# Fitting a nanobody to N-alpha-acetyltransferase 20

The surface this nanobody covers on N-alpha-acetyltransferase 20 has several parts: a helix rich in aromatic side chains, strands carrying charged and polar groups, a loop of tyrosines and phenylalanine, and an acidic tail.

Target: MTTIRQFTCDDLFLFNNVNLDPLTETYGLSFYLQYLAHWPEYFQVAESPNGDIMGYIMGKAEGLQGNWHGHVTALTVAPEYRKLGVAATLMSGLEHISEKKQAYFVDLFVRVSNKVAVDMYKRLGYSVYRRVLEYYFGDPDEDAFDMRKALSRDVEKKSVIPLAHPVRPEDVD

Starting nanobody: QVQLVESGGALVQPGGSLRLSCAASGFTIFFKQARWYRQAPGKEREWVAGMEEDPDSTSYEDSVKGRFTISRDDARNTVYLQMNSLKPEDTAVYYCNVFDHGSYWGQGTQVTVSS

Backbone model:
């Protein structure tokens, strides 16, 4: 039986298996600690009956007025635990918390080259809102899809109406 | 009110150093992308350096690699650009930009490198 629980500082010493996947974004230690300090309710882990970390989700709530939203910063499932619905369960938990916070939508950024993740998010009800040019630094830089899912507070689903053109980070308002 | 204010621009001789600051008020800069741009007179604005939400993830325009360093002090709500080994072609107005879902700009600070 998979357990969903809040991420703790001790998990930082245990989650290496999950973070070694080359498709997973990894961050400096202080970045994880800041999320744990500011949005602990969004920081959840899926744990196997044996106590193995199967995956985790990290996110936040932010925005003003009609842009009040939940955000998925990282979602990672270990390769050996994939296709067990762990990603969907972790995402559903973040969406539920965002609903309780009266958010209008949930969004995320994903590399345009990550077709597997893009397809997965589409199956979870997310759609491409905009393409953000050169959002991910690298050699070369890579564009992101900004994907969104409207929540129940966005009755008319205005938050997910896609933009007509790609944008550069410096040119958005 | 949301505001970004650049400072630290000055007249400096070639080979010199400057540290530009970009102080944010009305919002917090941690967990956001920060970028520096510059614009010389009569030229288009060009990207200089960037930092992702994780400050360990940085990128630089080729002509400044090894000379410029972008950094962030979350406690002071400030982004920095450390500029070393300055050259006359670095002369420009330098602009700070912060992005998360929208984009915020400062008014710019003038850097002049001449002998």
């Amino acid at each position: 039986m998979t357990t969903i629980r809040q991420f703790t500082c001790d998990d930082l010493f245990l989650f290496n298996n999950v973070n070694l996947d080359p498709l997973t974004e990894t961050y400096g230690l202080s970045f994880y600690l800041q999320y744990l300090a500011h949005w602990p309710e969004y920081f959840q882990v899926a744990e196997s009956p044996n106590g193995d970390i199967m995956g985790y989700i990290m996110g936040k709530a932010e925005g003003l007025q009609g842009n009040w939203h939940g955000h998925v910063t990282a979602l990672t499932v270990a390769p050996e635990y994939r296709k067990l619905g762990v990603a969907a369960t972790l995402m559903s938990g973040l969406e539920h918390i965002s609903e309780k916070k009266q958010a209008y939508f949930v969004d995320l950024f994903v590399r345009v080259s990550n077709k597997v993740a893009v397809d997965m998010y589409k199956r979870l009800g997310y759609s491409v809102y905009r393409r953000v040019l050169e959002y991910y630094f690298g050699d070369p830089d890579e564009d992101a899809f900004d994907m969104r899912k409207a929540l129940s507070r966005d009755v008319e689903k205005k938050s997910v109406i896609p933009l007509a053109h790609p944008v550069r980070p410096e040119d958005v308002d | 009110q949301v505001q970004l204010v650049e400072s630290g621009g000055a007249l400096v001789q070639p080979g010199g150093s400057l540290r530009l600051s970009c102080a944010a008020s009305g919002f917090t800069i941690f967990f956001k992308q920060a970028r520096w741009y510059r614009q010389a007179p009569g030229k288009e604005r060009e990207w200089v350096a960037g930092m992702e939400e994780d400050p360990d993830s940085t990128s630089y325009e080729d002509s400044v690699k090894g000379r410029f360093t972008i950094s962030r002090d979350d406690a002071r709500n400030t982004v920095y650009l450390q500029m070393n080994s300055l050259k006359p072609e670095d002369t420009a107005v330098y602009y700070c930009n912060v992005f998360d879902h929208g984009s915020y700009w400062g008014q710019g600070t003038q850097v002049t490198v001449s002998s």

All structures and binding effects described here are computed predictions, not measurements. Residues are numbered sequentially along each chain, without an antibody numbering scheme. Each trial makes its swaps on the parent, the best design so far.

## Trial 1: F30L and G50W

The binder's F30, in CDR1, rests against target H38, while G50 in CDR2 grazes target F137. With both swaps, predicted binding is far weaker, and the parent stays. No reliable pose emerges. Tryptophan may be too bulky for a glycine's space, but neither swap is tested alone here.

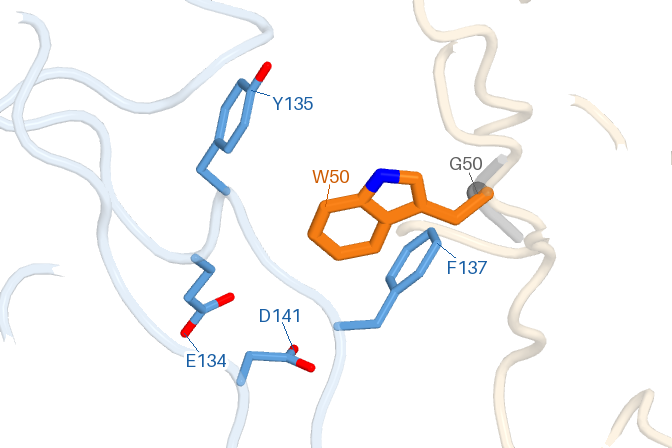
G50W near target Y135 and F137, with the old side chain gray, the new one orange and target residues blue. Here and below, any dashes link polar atoms that lie close in one sampled model; some don't hold up in repeat predictions, and the text doesn't count them.

## Trial 2: G50P, D54E and S103Q

Alongside G50, this trial changes D54, which contacts target Y27, G28 and F31, and CDR3's S103, which hydrogen-bonds to the backbone of target E170 and V172. The variant comes out far behind in the prediction and is dropped. Its placement is uncertain, so contacts cannot identify the cause.

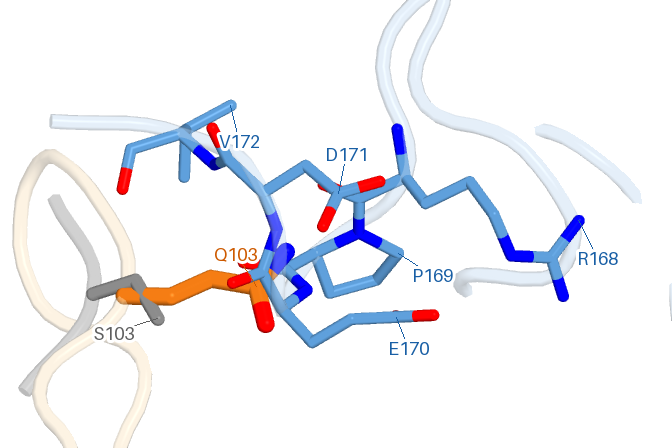
S103Q beside target E170 and V172, with the variant laid onto the parent's pose.

## Trial 3: G50I and E52V

Both binder positions face target F137: G50 brushes it, while E52 packs against it and hydrogen-bonds to its backbone. Predicted affinity is much lower, leaving the parent in place. There is no dependable pose, though valine cannot make glutamate's side-chain hydrogen bond and isoleucine could crowd position 50.

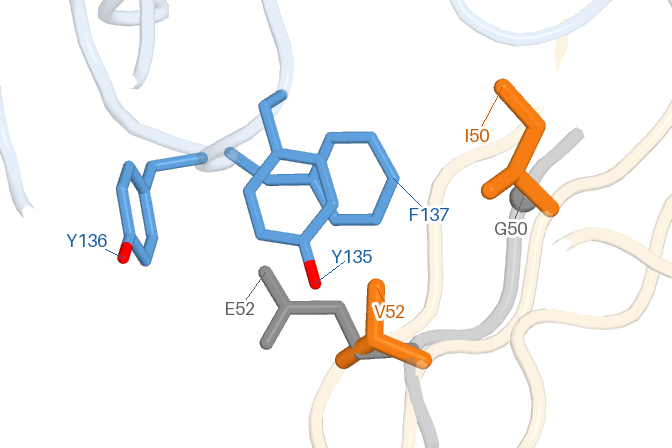
E52V and G50I beside target Y135, Y136 and F137.

## Trial 4: Q33I, E53Y and S103V

The binder's Q33 lies on target Y135 and bonds to its backbone, E53 touches target F31, and S103 holds the tail. Together, the swaps are predicted to be very harmful and are discarded. The complex cannot be modelled with confidence; losing polar groups at 33 and 103 is one possible cause.

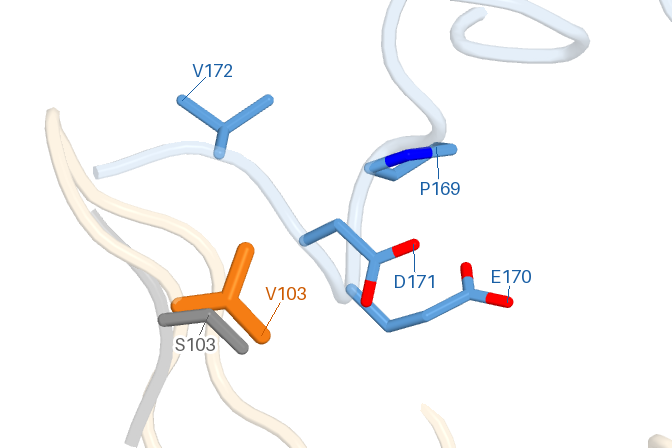
S103V next to target P169, E170, D171 and V172.

## Trial 5: F30V, T58P and S59A

F30 sits on target H38. In CDR2, T58 skims target F137 and S59 packs against it. This combination is expected to reduce affinity, so the parent stands.

A59 keeps its contact and the binder's W47 joins it, but P58 loses touch and V30 only grazes target Q34. Valine may be too short to reach the helix well, or proline may disturb CDR2.

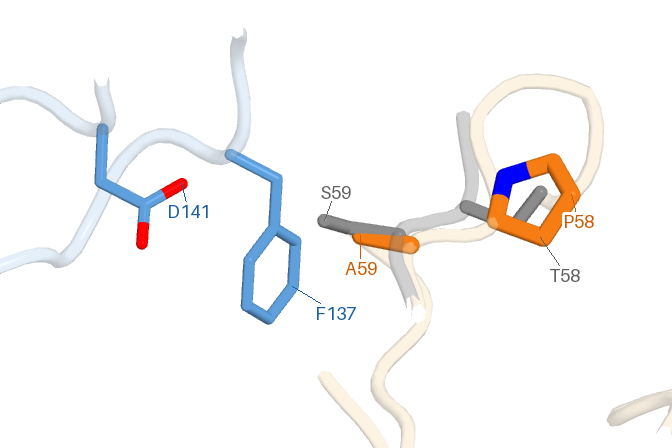
S59A and T58P near target F137 and D141.

## Trial 6: F31G, D100T and H101S

The binder's F31 packs against target Q34, Y35, H38 and W39. In CDR3, D100 sits near the similarly charged target E62, and H101 contacts target H69, D107, F109 and R130. The variant comes out ahead in the prediction and becomes the parent.

G31 keeps a backbone hydrogen bond to target K60, while the binder's F30 takes up contacts with target F31, Y35 and W39. T100 removes the negative charge near E62, and S101 bonds to target N67 and, through its backbone, R130. Repacking and charge relief could both contribute, but no swap can be credited alone.

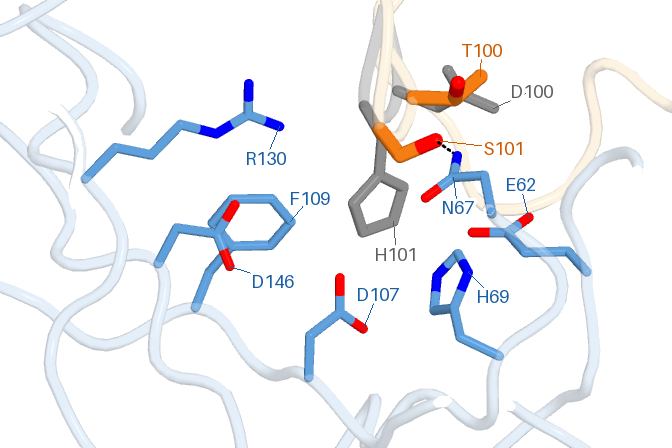
H101S and D100T among target E62, N67, H69, D107 and R130.

## Trial 7: T28Y and T100E

The binder's T28 has no consistent partner, and T100 just reaches target R130. Predicted binding is essentially unchanged, and the parent is kept.

Y28 packs on target H38 and W39. E100 forms a salt bridge with target K60 and a hydrogen bond with H71, but puts negative charge back near E62. That repulsion, and a lost bond from binder D74 to target Q34, may offset the gains.

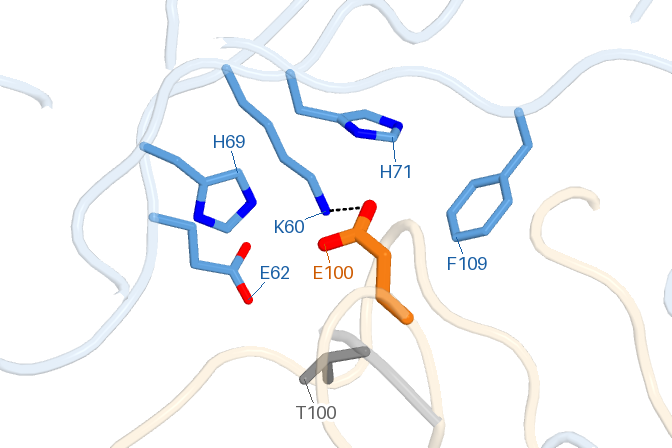
T100E near target K60, E62 and H71.

## Trial 8: F30L

In the current parent, F30 lies against target F31, Q34, Y35 and W39. Leucine is predicted to be helpful and is carried forward.

L30 keeps those partners, adds H38 and makes a backbone hydrogen bond to target K60, although binder D74 and S103 lose bonds elsewhere. A flexible hydrophobic side chain probably fits this patch better than a rigid ring. The same swap appeared in trial 1, which suggests the trouble there was G50W, or that leucine needs the changes from trial 6.

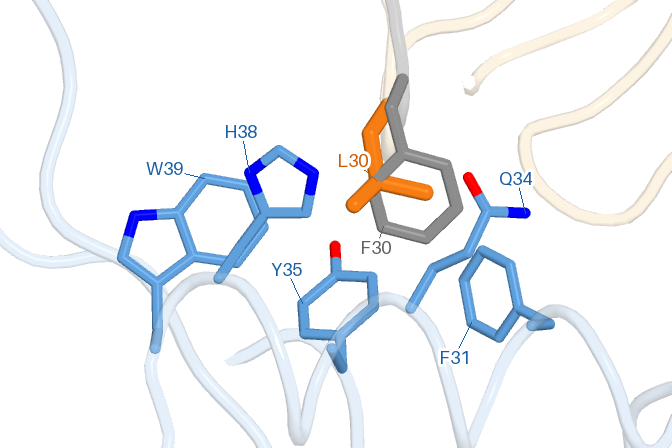
F30L against target F31, Q34, Y35, H38 and W39.

## Trial 9: Q33N and D54N

Q33 still bonds to the backbone of target Y135, and D54 packs on target Y27. Predicted affinity is higher with the pair, making this the new parent.

N33 now hydrogen-bonds to Y135's side chain. N54 stays on Y27 and gains bonds to target E25 and the backbone of T26. A neutral amide can donate hydrogen bonds where aspartate would repel E25, a plausible reason, although the swaps are not separated.

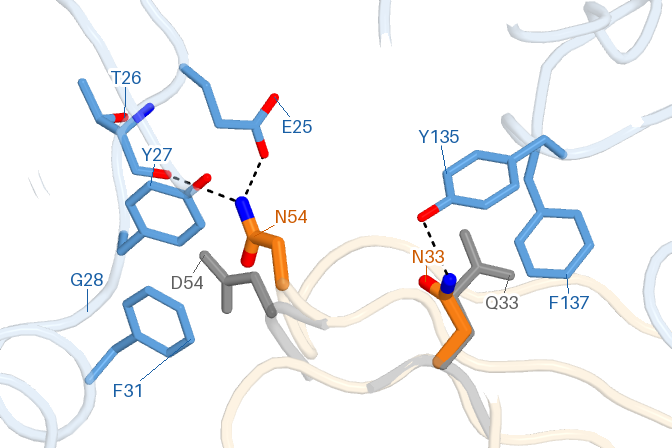
D54N and Q33N with target E25, T26, Y27 and Y135.

## Trial 10: G31Y, R35L and S103E

The binder's G31 bonds to target K60, and S103 touches target V172. R35 packs on target F137 and P169 and bonds to the backbone of E134. The set is expected to reduce affinity sharply and is not kept.

No trustworthy pose results. Leucine lacks arginine's hydrogen-bond donors, glutamate adds negative charge by an acidic tail, and tyrosine may compete with L30 for room; any of these could matter.

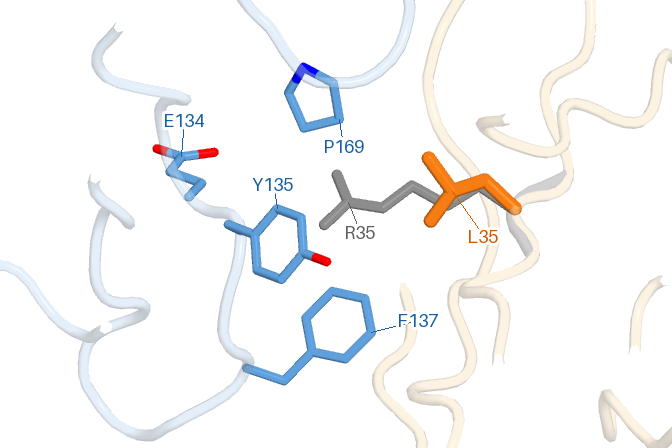
R35L near target E134, F137 and P169, with the variant laid onto the parent's pose.

## Trial 11: G31P, G50D and E52M

G31 bonds to target K60 through its backbone, G50 skims target F137, and E52 contacts target Y136 and F137. Predicted binding is much weaker, so the parent remains.

D50 and M52 both pack on F137, but the hydrogen bond from position 52 disappears. P31 loses the K60 bond, and L30 slips off target F31 and H38. The added packing apparently cannot make up for these losses.

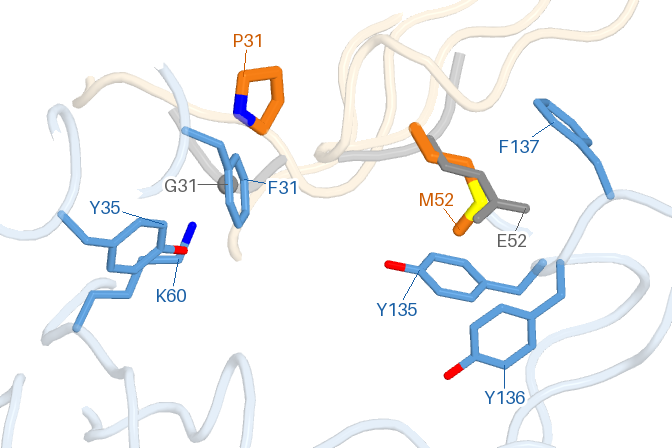
E52M and G31P with target K60, Y135, Y136 and F137.

## Trial 12: S101T and G102N

In CDR3, S101 hydrogen-bonds to target H69, D107 and R130, while G102 lightly touches target V172 and D173. These swaps are expected to enhance affinity, and both pass into the parent.

T101 preserves those bonds and adds packing on target H69, F105 and D107. N102 rests on target N67 and bonds to the backbone of D173. Modest growth probably fills spare room without sacrificing polar contacts, though each swap's share is unknown.

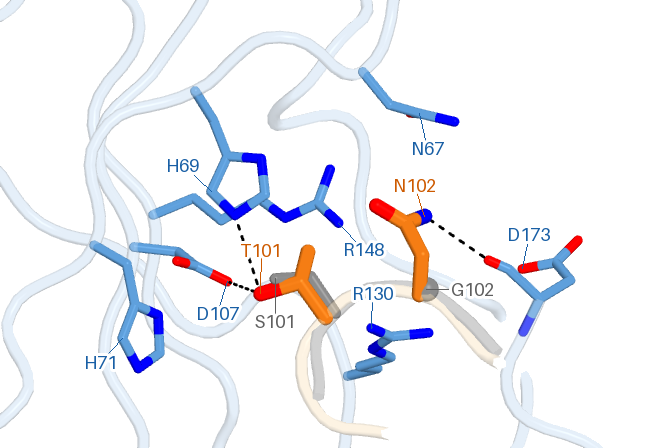
S101T and G102N near target N67, H69, D107, R130 and D173.

## Trial 13: T100Y

The binder's T100 makes only glancing contact with target E62, F109, R130, Y135 and V172. Tyrosine comes out far behind in the prediction, and threonine stays.

Y100 packs on target K60, H71 and F109, but T101 loses its packing on F105 and D107, and N102 leaves N67. The ring seems to gain contacts by displacing its CDR3 neighbours.

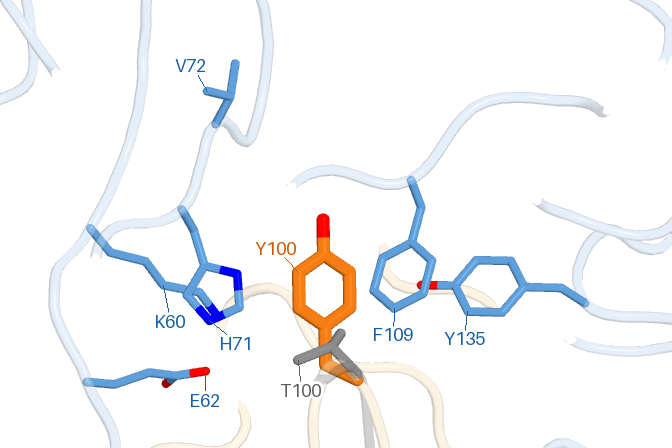
T100Y among target K60, E62, H71 and F109.

## Trial 14: M51I

M51 in CDR2 has only a faint contact with target F137. The swap is predicted to be harmless but no improvement, so it is not adopted. Isoleucine is equally peripheral, which probably explains the indifference, even though binder W105 gains a bond to the backbone of target E170.

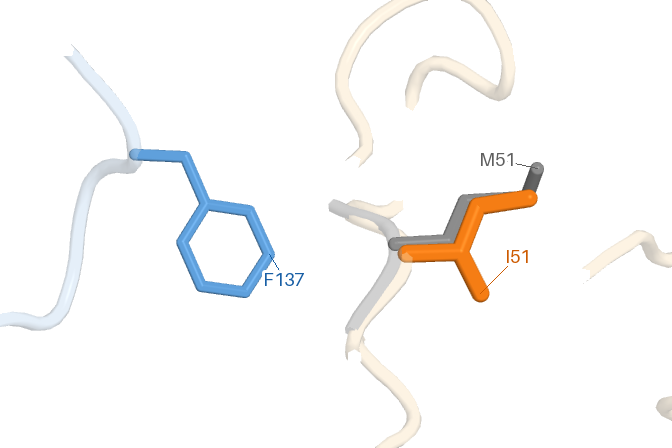
M51I near target F137.

## Trial 15: N33D

The binder's N33 hydrogen-bonds to target Y135. With aspartate, predicted affinity is lower, and asparagine is retained.

D33 hardly reaches Y135. L30 also loses its bond to target K60, and N54 its bond to T26, despite added contacts along the tail. Since the side chains are similar in size, the new charge or the missing amide donor is the likely cause.

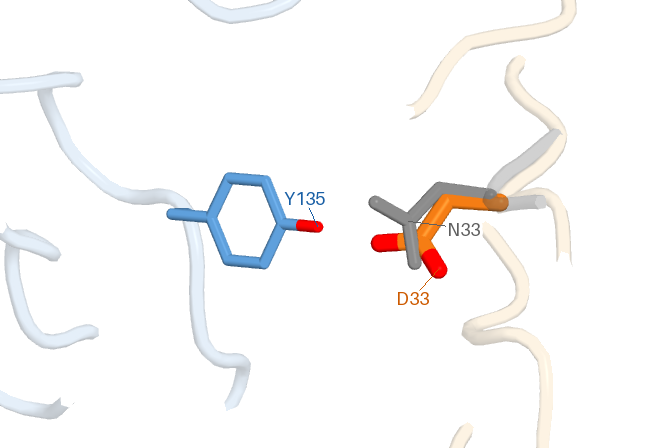
N33D beside target Y135.

## The resulting design

The best design overall comes from trial 12. It carries F30L, F31G, Q33N, D54N, D100T, H101T and G102N, has a confidently modelled interface, and comes out far ahead of the start in the prediction.

Final nanobody: QVQLVESGGALVQPGGSLRLSCAASGFTILGKNARWYRQAPGKEREWVAGMEENPDSTSYEDSVKGRFTISRDDARNTVYLQMNSLKPEDTAVYYCNVFTTNSYWGQGTQVTVSS

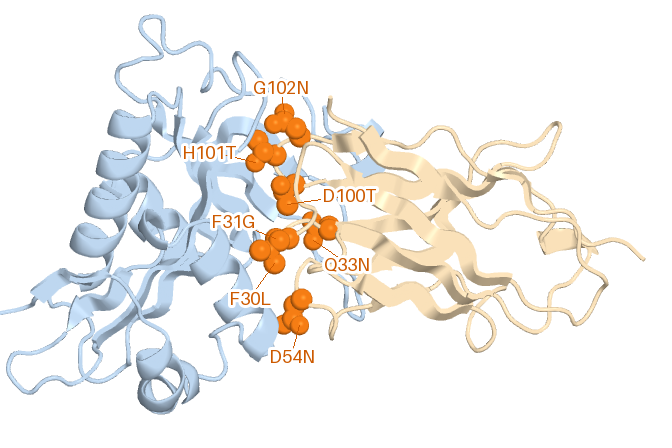
The whole final complex, with the target pale blue, the binder pale orange and side chains that differ from the start as orange spheres.

## What this target wants from a binder

The predictions favor leucine at binder position 30 against the aromatic helix, with glycine at 31 and the backbone of both bonded to target K60. They favor neutral amides at 33 and 54, facing target Y135 and E25. In CDR3, they favor compact polar residues: threonine at 100, threonine at 101 against target H69 and D107, and asparagine at 102 reaching D173. Of these gains, only leucine's is isolated by a single swap.

Several original binder residues also carry the modelled interface. K32 pairs with target E62, R35 and E52 bond to the backbone of the target's aromatic loop, and Y37, F99, S103 and W105 hold its tail.

The clearest things to avoid are tyrosine at 100 and aspartate at 33. Replacing G50, E52 or S103 also looks risky: every such variant comes out far behind in the prediction, though always with other swaps present. Extra contacts appear worthwhile mainly when the surrounding packing and hydrogen bonds survive.